The target was bacterial thioredoxin, a small protein that reduces disulfide bonds. The site was the surface around its Trp-Cys-Gly-Pro-Cys motif, where exposed nonpolar side chains lie beside loops with accessible backbone groups.

Target sequence: MTDTQQIITLNQDNFDSTISQGVTLVDFYADWCGPCRMLTPVLEEIVKVMAGKLRVGKVDIDANQKIAGTFSVTSVPTMILFKDGKEVNRLVGLRDLDGLKQFVSTVI

Starting binder, a helical miniprotein of 81 residues: DRLERRLLRIFRRLFRRFRDRLGEYADEFERTAPRFARWHARVWRERGMDRDRIRRAIVEQFAGPAGARDELDRMVARGLR

The two are predicted to dock like this:
Amino acid sequence: MTDTQQIITLNQDNFDSTISQGVTLVDFYADWCGPCRMLTPVLEEIVKVMAGKLRVGKVDIDANQKIAGTFSVTSVPTMILFKDGKEVNRLVGLRDLDGLKQFVSTVI
Amino acid sequence: DRLERRLLRIFRRLFRRFRDRLGEYADEFERTAPRFARWHARVWRERGMDRDRIRRAIVEQFAGPAGARDELDRMVARGLR
Repeated sequence: MTDTQQIITLNQDNFDSTISQGVTLVDFYADWCGPCRMLTPVLEEIVKVMAGKLRVGKVDIDANQKIAGTFSVTSVPTMILFKDGKEVNRLVGLRDLDGLKQFVSTVI
Repeated sequence: DRLERRLLRIFRRLFRRFRDRLGEYADEFERTAPRFARWHARVWRERGMDRDRIRRAIVEQFAGPAGARDELDRMVARGLR
């Protein structure tokens, strides 16, 4: 059970540094969000498929209201794609693996 | 409130209408629908979103595969009336 590619738990302490270089996909979620739970296995798969090209993180909007507010997250799930610290695109709602691959391919 | 109840009704209809596509996740969607509706109702009221913005937000959230967007849009518009 030691997969070296994992979704990074993001908070105030590591958010800025995590998104600062390269391409990072950030999933904004909540524990009570059914669609968010369905997205988890898709994110786990894209971490593996895109190893070395994409970093994947998640933000609990209840625990990180300031981060969610900074990026105007008004729906969950919302996935934001960052390149070198800047938001370059966002996707609202549940997607399957192919849809998410297409989304991240706009930047990779 | 009234928006919360309306959103819950819409989300439940969506989950039932697309149950075959949701598969094993259908029950999870149903179980979480009340809290999901409450949170979105609160946020969207705070942002002053009108009926059209709310409709578009729901459609964007659930559009998933293309081809369902028009049916989804009509269903949501009806539910917001």

Every structure and binding effect described here was predicted by computation, not measured. The binder met the site mainly through its second helix, with help from the third. All changes were in the binder, and each design was built from the best design so far and compared with it.

The first design was Trp44Tyr/Gln61Glu. Trp44, in helix 2, had hydrogen-bonded to the backbone of target Thr74, and Gln61, in helix 3, to that of target Val76. It scored far below the start, and no reliable complex emerged. Glutamate cannot donate a hydrogen bond as glutamine can, and tyrosine places its donor differently from tryptophan, so either bond may have suffered.

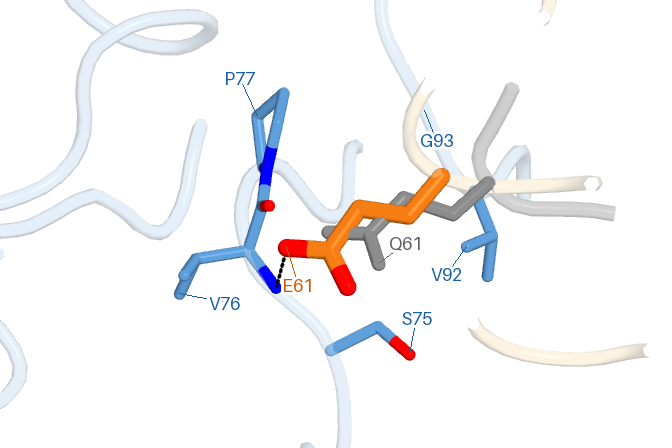
Gln61Glu near target Ser75, Val76 and Pro77, with the old side chain gray, the new one orange and target residues blue. In every panel, a dashed line is a polar contact in that particular model; the discussion ignores those that don't recur across predictions.

In Phe29Tyr/His40Arg, both changes lay in helix 2. Phe29 had rested against target Gly34, Pro35 and Met38, while His40 touched target Ser75 and bonded to the Val76 backbone. The design was far inferior by the score, and its placement was uncertain. A hydroxyl may suit that nonpolar patch poorly, or arginine may be too long to replace histidine.

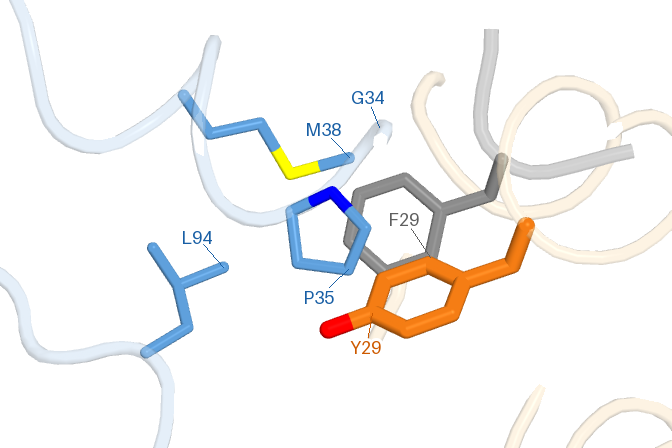
Phe29Tyr beside target Gly34, Pro35, Met38 and Leu94.

Trp39Leu/Gln61Trp changed Gln61 together with a helix 2 residue that spanned target Trp32, Ile61, Thr74, Ser75 and Val76. It scored far below the start, again without a dependable binding mode. Leucine probably could not cover so broad a surface, and tryptophan may have crowded the space glutamine had occupied.

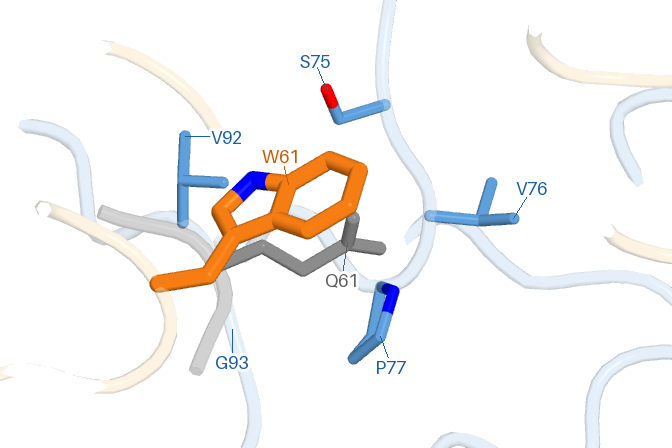
Gln61Trp, laid onto the earlier design's pose, near target Ser75, Val76, Pro77 and Val92.

Arg35Tyr/Gln61Glu paired the glutamate with a change at Arg35, which had lain against target Trp32 from helix 2. By the score it was far inferior, and no trustworthy arrangement was found. Three losses now involved Gln61, suggesting a preference for its small neutral amide, although it had never been changed alone.

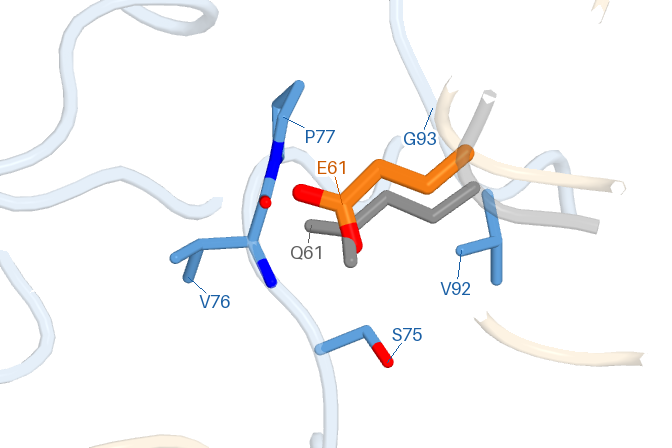
Gln61Glu with target Ser75, Val76, Pro77, Val92 and Gly93.

Arg35Trp/Phe36Ile altered the same arginine and its neighbor, whose ring had covered target Trp32, Cys33 and Pro35. This design scored far below the start and could not be placed with confidence. Branched isoleucine may have been a poor substitute for a flat ring, or an aromatic at position 35 too bulky beside the target's tryptophan.

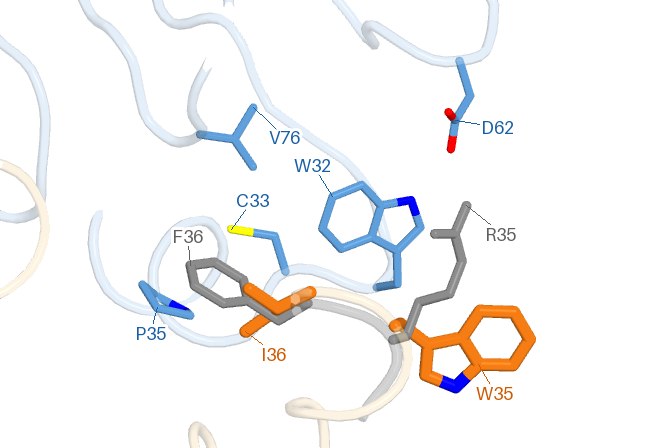
Arg35Trp/Phe36Ile near target Trp32, Cys33, Pro35 and Asp62.

Phe36Tyr/Pro65Phe added a hydroxyl to that ring and replaced a helix 3 proline that had made no steady contact with the target. It was far superior by the score, and both changes were carried forward. Tyr36 kept the ring's contacts and gained a hydrogen bond to the backbone of target Val76. Phe65 reached target Met38 and Leu94, and binder Phe62 settled against target Pro35, while binder Leu22 drew away from Met38. The new bond, the added nonpolar cover and the removal of a helix-disrupting proline could each have contributed.

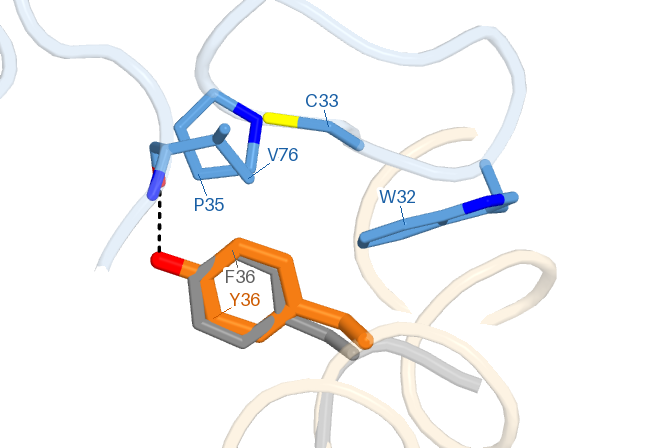
Phe36Tyr among target Trp32, Cys33, Pro35 and Val76.

Phe11Tyr/Leu22Ile changed helix 1, where Phe11 had no lasting target contact and Leu22 only grazed target Met38. It scored above its parent and became the best design so far, the basis for what followed. Neither new residue gained a contact. Binder Tyr36 now also pressed against target Val76, while binder Trp39 and Gln61 lost their contacts with it. A shift in the binder's own packing was possible, but the contacts did not explain the gain.

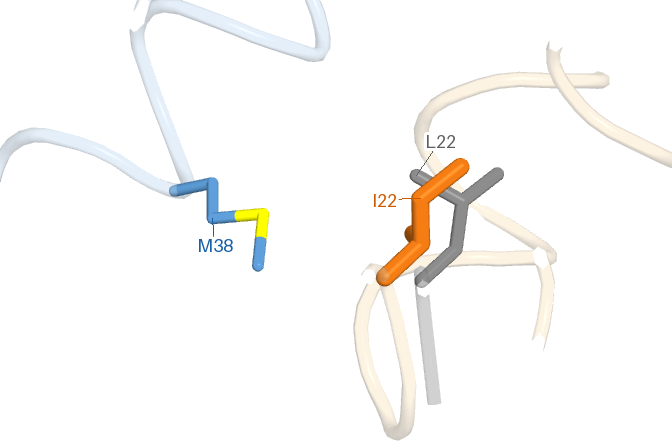
Leu22Ile near target Met38.

In Thr32Ser/Glu60Lys, binder Thr32 of helix 2 had touched target Trp32 and bonded to the Gly34 backbone. Glu60 of helix 3 had touched target Val92 and formed a salt bridge with Arg95. The design scored about level and was not kept. Serine preserved the hydrogen bond but lost the packing, and lysine still reached Val92 without the bridge. The threonine methyl and this charge pair therefore seemed dispensable.

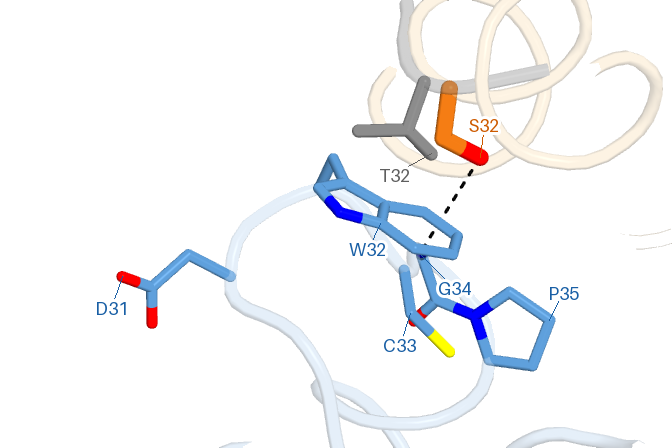
Thr32Ser beside target Trp32, Cys33 and Gly34.

Tyr25Glu/Phe62Tyr replaced a helix 2 ring lying across target Arg37 and Met38, and added a hydroxyl to the helix 3 ring on target Pro35. It scored far below the best design so far. Glu25 retained only Met38, despite a charge complementary to Arg37, and Tyr62 stayed on Pro35. Binder Thr32 also lost its bond to target Gly34. Reduced cover at position 25 was a plausible cause, though the added hydroxyl could have shared the blame.

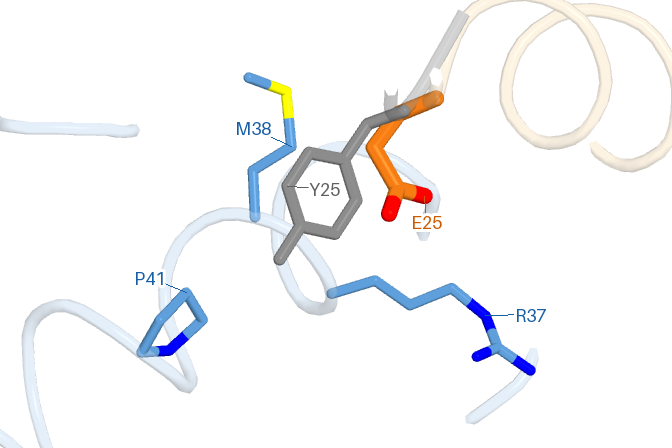
Tyr25Glu near target Arg37, Met38 and Pro41.

Ile22Arg/Tyr36Gln changed a residue that only brushed target Met38, along with the tyrosine that both covered the target's cysteine motif and bonded to Val76. The result was far inferior by the score. Arg22 made no steady contact, and Gln36 kept only target Trp32. A flexible amide apparently could replace neither the ring nor its well-placed hydroxyl, and arginine may also have disturbed the binder's packing.

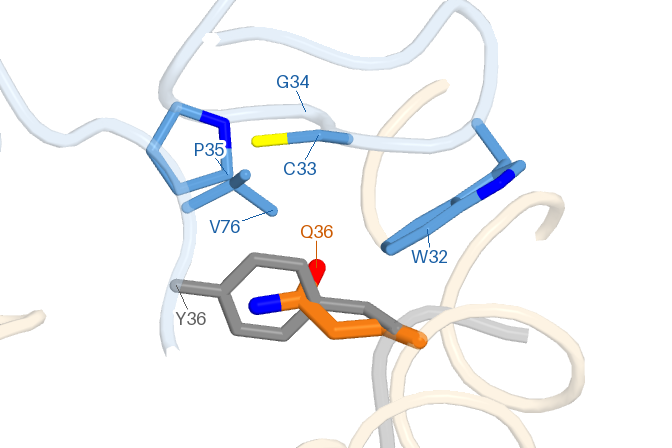
Tyr36Gln with target Trp32, Cys33, Pro35 and Val76.

Val43Phe/Glu60Tyr put rings in place of the helix 2 valine against target Thr74 and the glutamate beside target Val92 and Arg95. It scored far below the best design so far, with no credible complex. Since the salt bridge had been lost before without evident cost, crowding by one or both rings seemed the likelier reason.

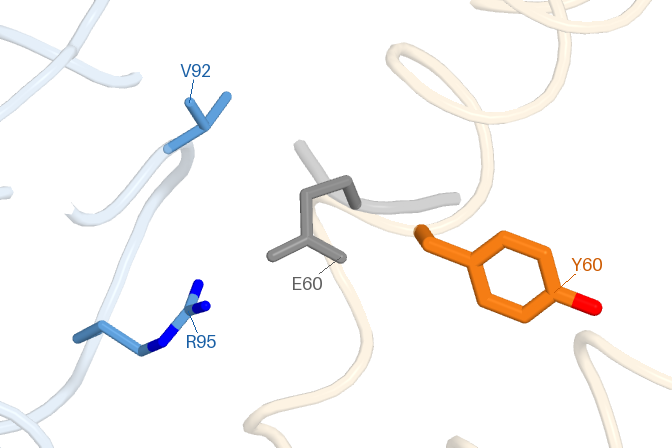
Glu60Tyr, laid onto the earlier design's pose, beside target Val92 and Arg95.

Tyr25Arg/Tyr36Phe replaced the ring over target Arg37 and Met38 and removed the hydroxyl bonded to target Val76. By the score it was far inferior. Arg25 still touched Met38 but brought a positive charge close to Arg37. Phe36 stayed on the cysteine motif and lost Val76. Charge repulsion and the missing hydrogen bond were both reasonable explanations.

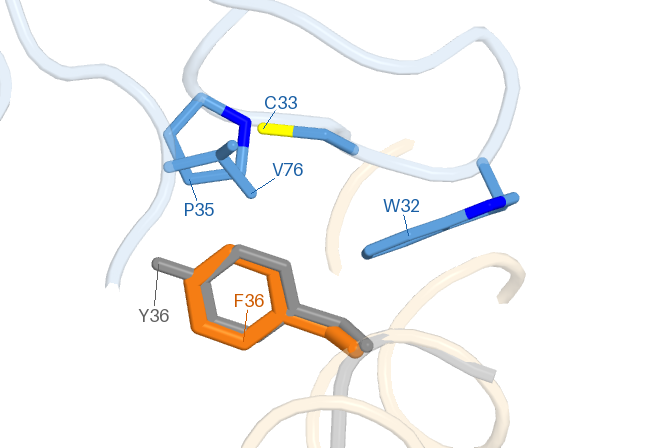
Tyr36Phe among target Trp32, Cys33, Pro35 and Val76.

In Arg21Ala/Glu28Phe, Arg21 of helix 1 had skimmed target Met38, and Glu28 of helix 2 had lain against target Arg37 in a salt bridge. The score was essentially unchanged, and the design was set aside. Ala21 remained marginal, while Phe28 touched target Gly34 and Arg37. This packing and a new bridge from binder Arg35 to target Asp62 may have offset the old bridge and other lost contacts.

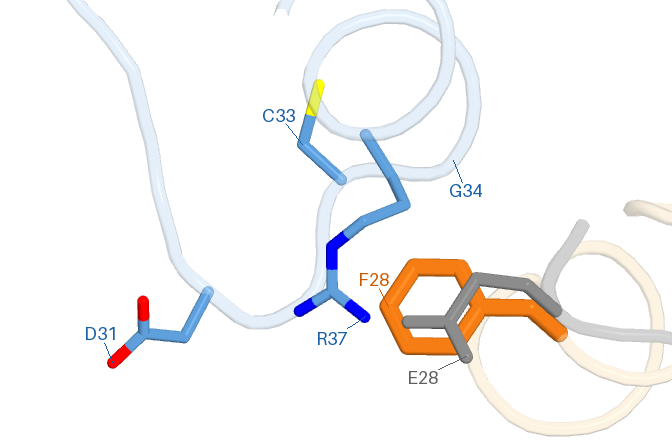
Glu28Phe near target Asp31, Gly34 and Arg37.

Tyr25Leu/Thr32Glu changed the ring on target Arg37 and Met38 and the threonine against target Trp32 and Gly34. It scored below the best design so far. Glu32 kept the threonine's contacts and added a salt bridge to Arg37, but Leu25 reached only Met38. The added charge pair apparently did not make up for the missing ring.

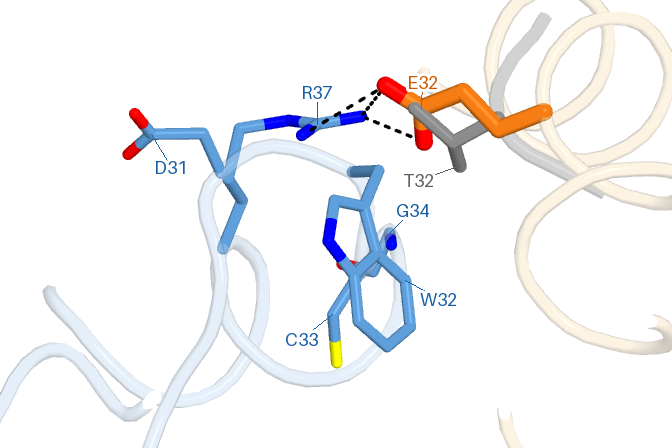
Thr32Glu beside target Trp32, Gly34 and Arg37.

Tyr25Phe/Glu28Ala altered two residues that had both touched target Arg37, the second through a salt bridge. It scored about the same as the best design so far and was not adopted. Phe25 held Arg37 and Met38 and extended to target Pro41, whereas Ala28 made only glancing contact. This suggested that position 25 needed its ring more than its hydroxyl, and that the bridge mattered little.

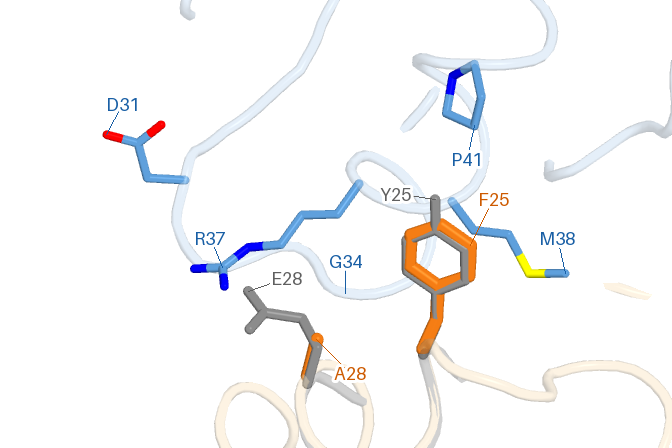
Tyr25Phe/Glu28Ala near target Gly34, Arg37, Met38 and Pro41.

Tyr25His/Phe29Tyr changed two rings that shared target Met38, the first also touching Arg37 and the second Gly34 and Pro35. It was far inferior by the score. His25 lost Arg37, Tyr29 lost Gly34, and binder Phe62 left target Pro35. The smaller, more polar histidine probably covered too little, and this second loss involving Phe29Tyr hinted that a hydroxyl fitted poorly there.

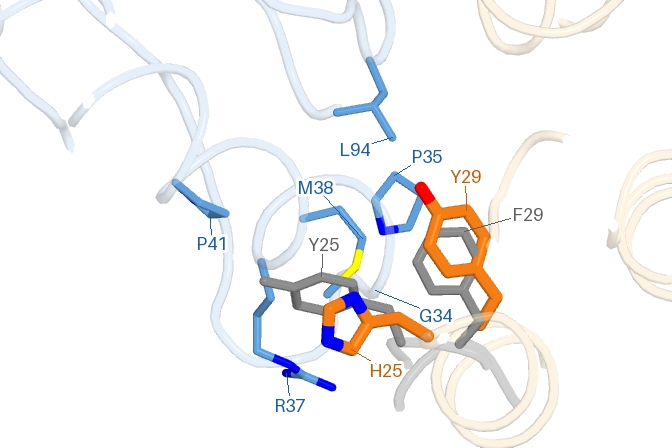
Tyr25His/Phe29Tyr near target Gly34, Pro35, Arg37 and Met38.

The best design overall was Phe11Tyr/Leu22Ile/Phe36Tyr/Pro65Phe, which scored far above the start and had a confidently predicted interface.

Final sequence: DRLERRLLRIYRRLFRRFRDRIGEYADEFERTAPRYARWHARVWRERGMDRDRIRRAIVEQFAGFAGARDELDRMVARGLR

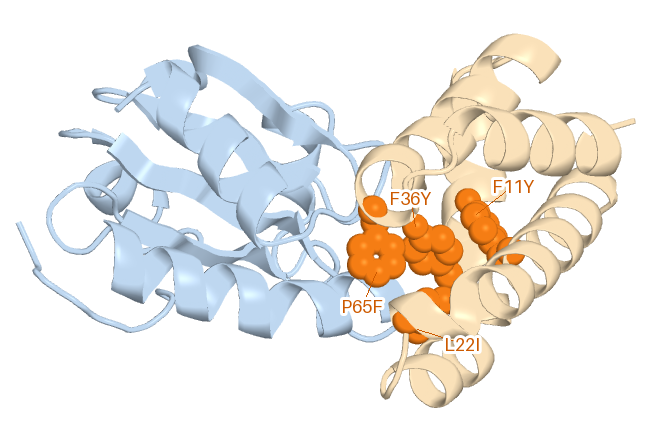
The whole final complex, with the target pale blue, the binder pale orange and side chains that differ from the start as orange spheres.

For this target, the predictions favored aromatic cover of the nonpolar surface, combined with hydrogen bonds to exposed backbone, although the paired changes left each position's share uncertain. Binder position 36 did best with tyrosine, its ring on the cysteine motif and its hydroxyl at target Val76. Position 25 suited tyrosine or phenylalanine across target Arg37 and Met38. Phenylalanines at 29, 62 and 65 together covered target Pro35, Met38 and Leu94, and binder Trp39 stretched from target Trp32 to Ser75. Binder His40, Trp44 and Gln61 supplied hydrogen bonds along the target's Thr74 to Val76 loop and were best retained.

The salt bridges from binder positions 28 and 60 appeared optional, and position 32 accepted serine as well as threonine. The predictions argued against smaller or charged replacements for the rings at 25, 36 and 39, added hydroxyls at 29 and 62, new rings at 35, 43, 60 and 61, an acid at 61, and a positive charge at 25 facing target Arg37.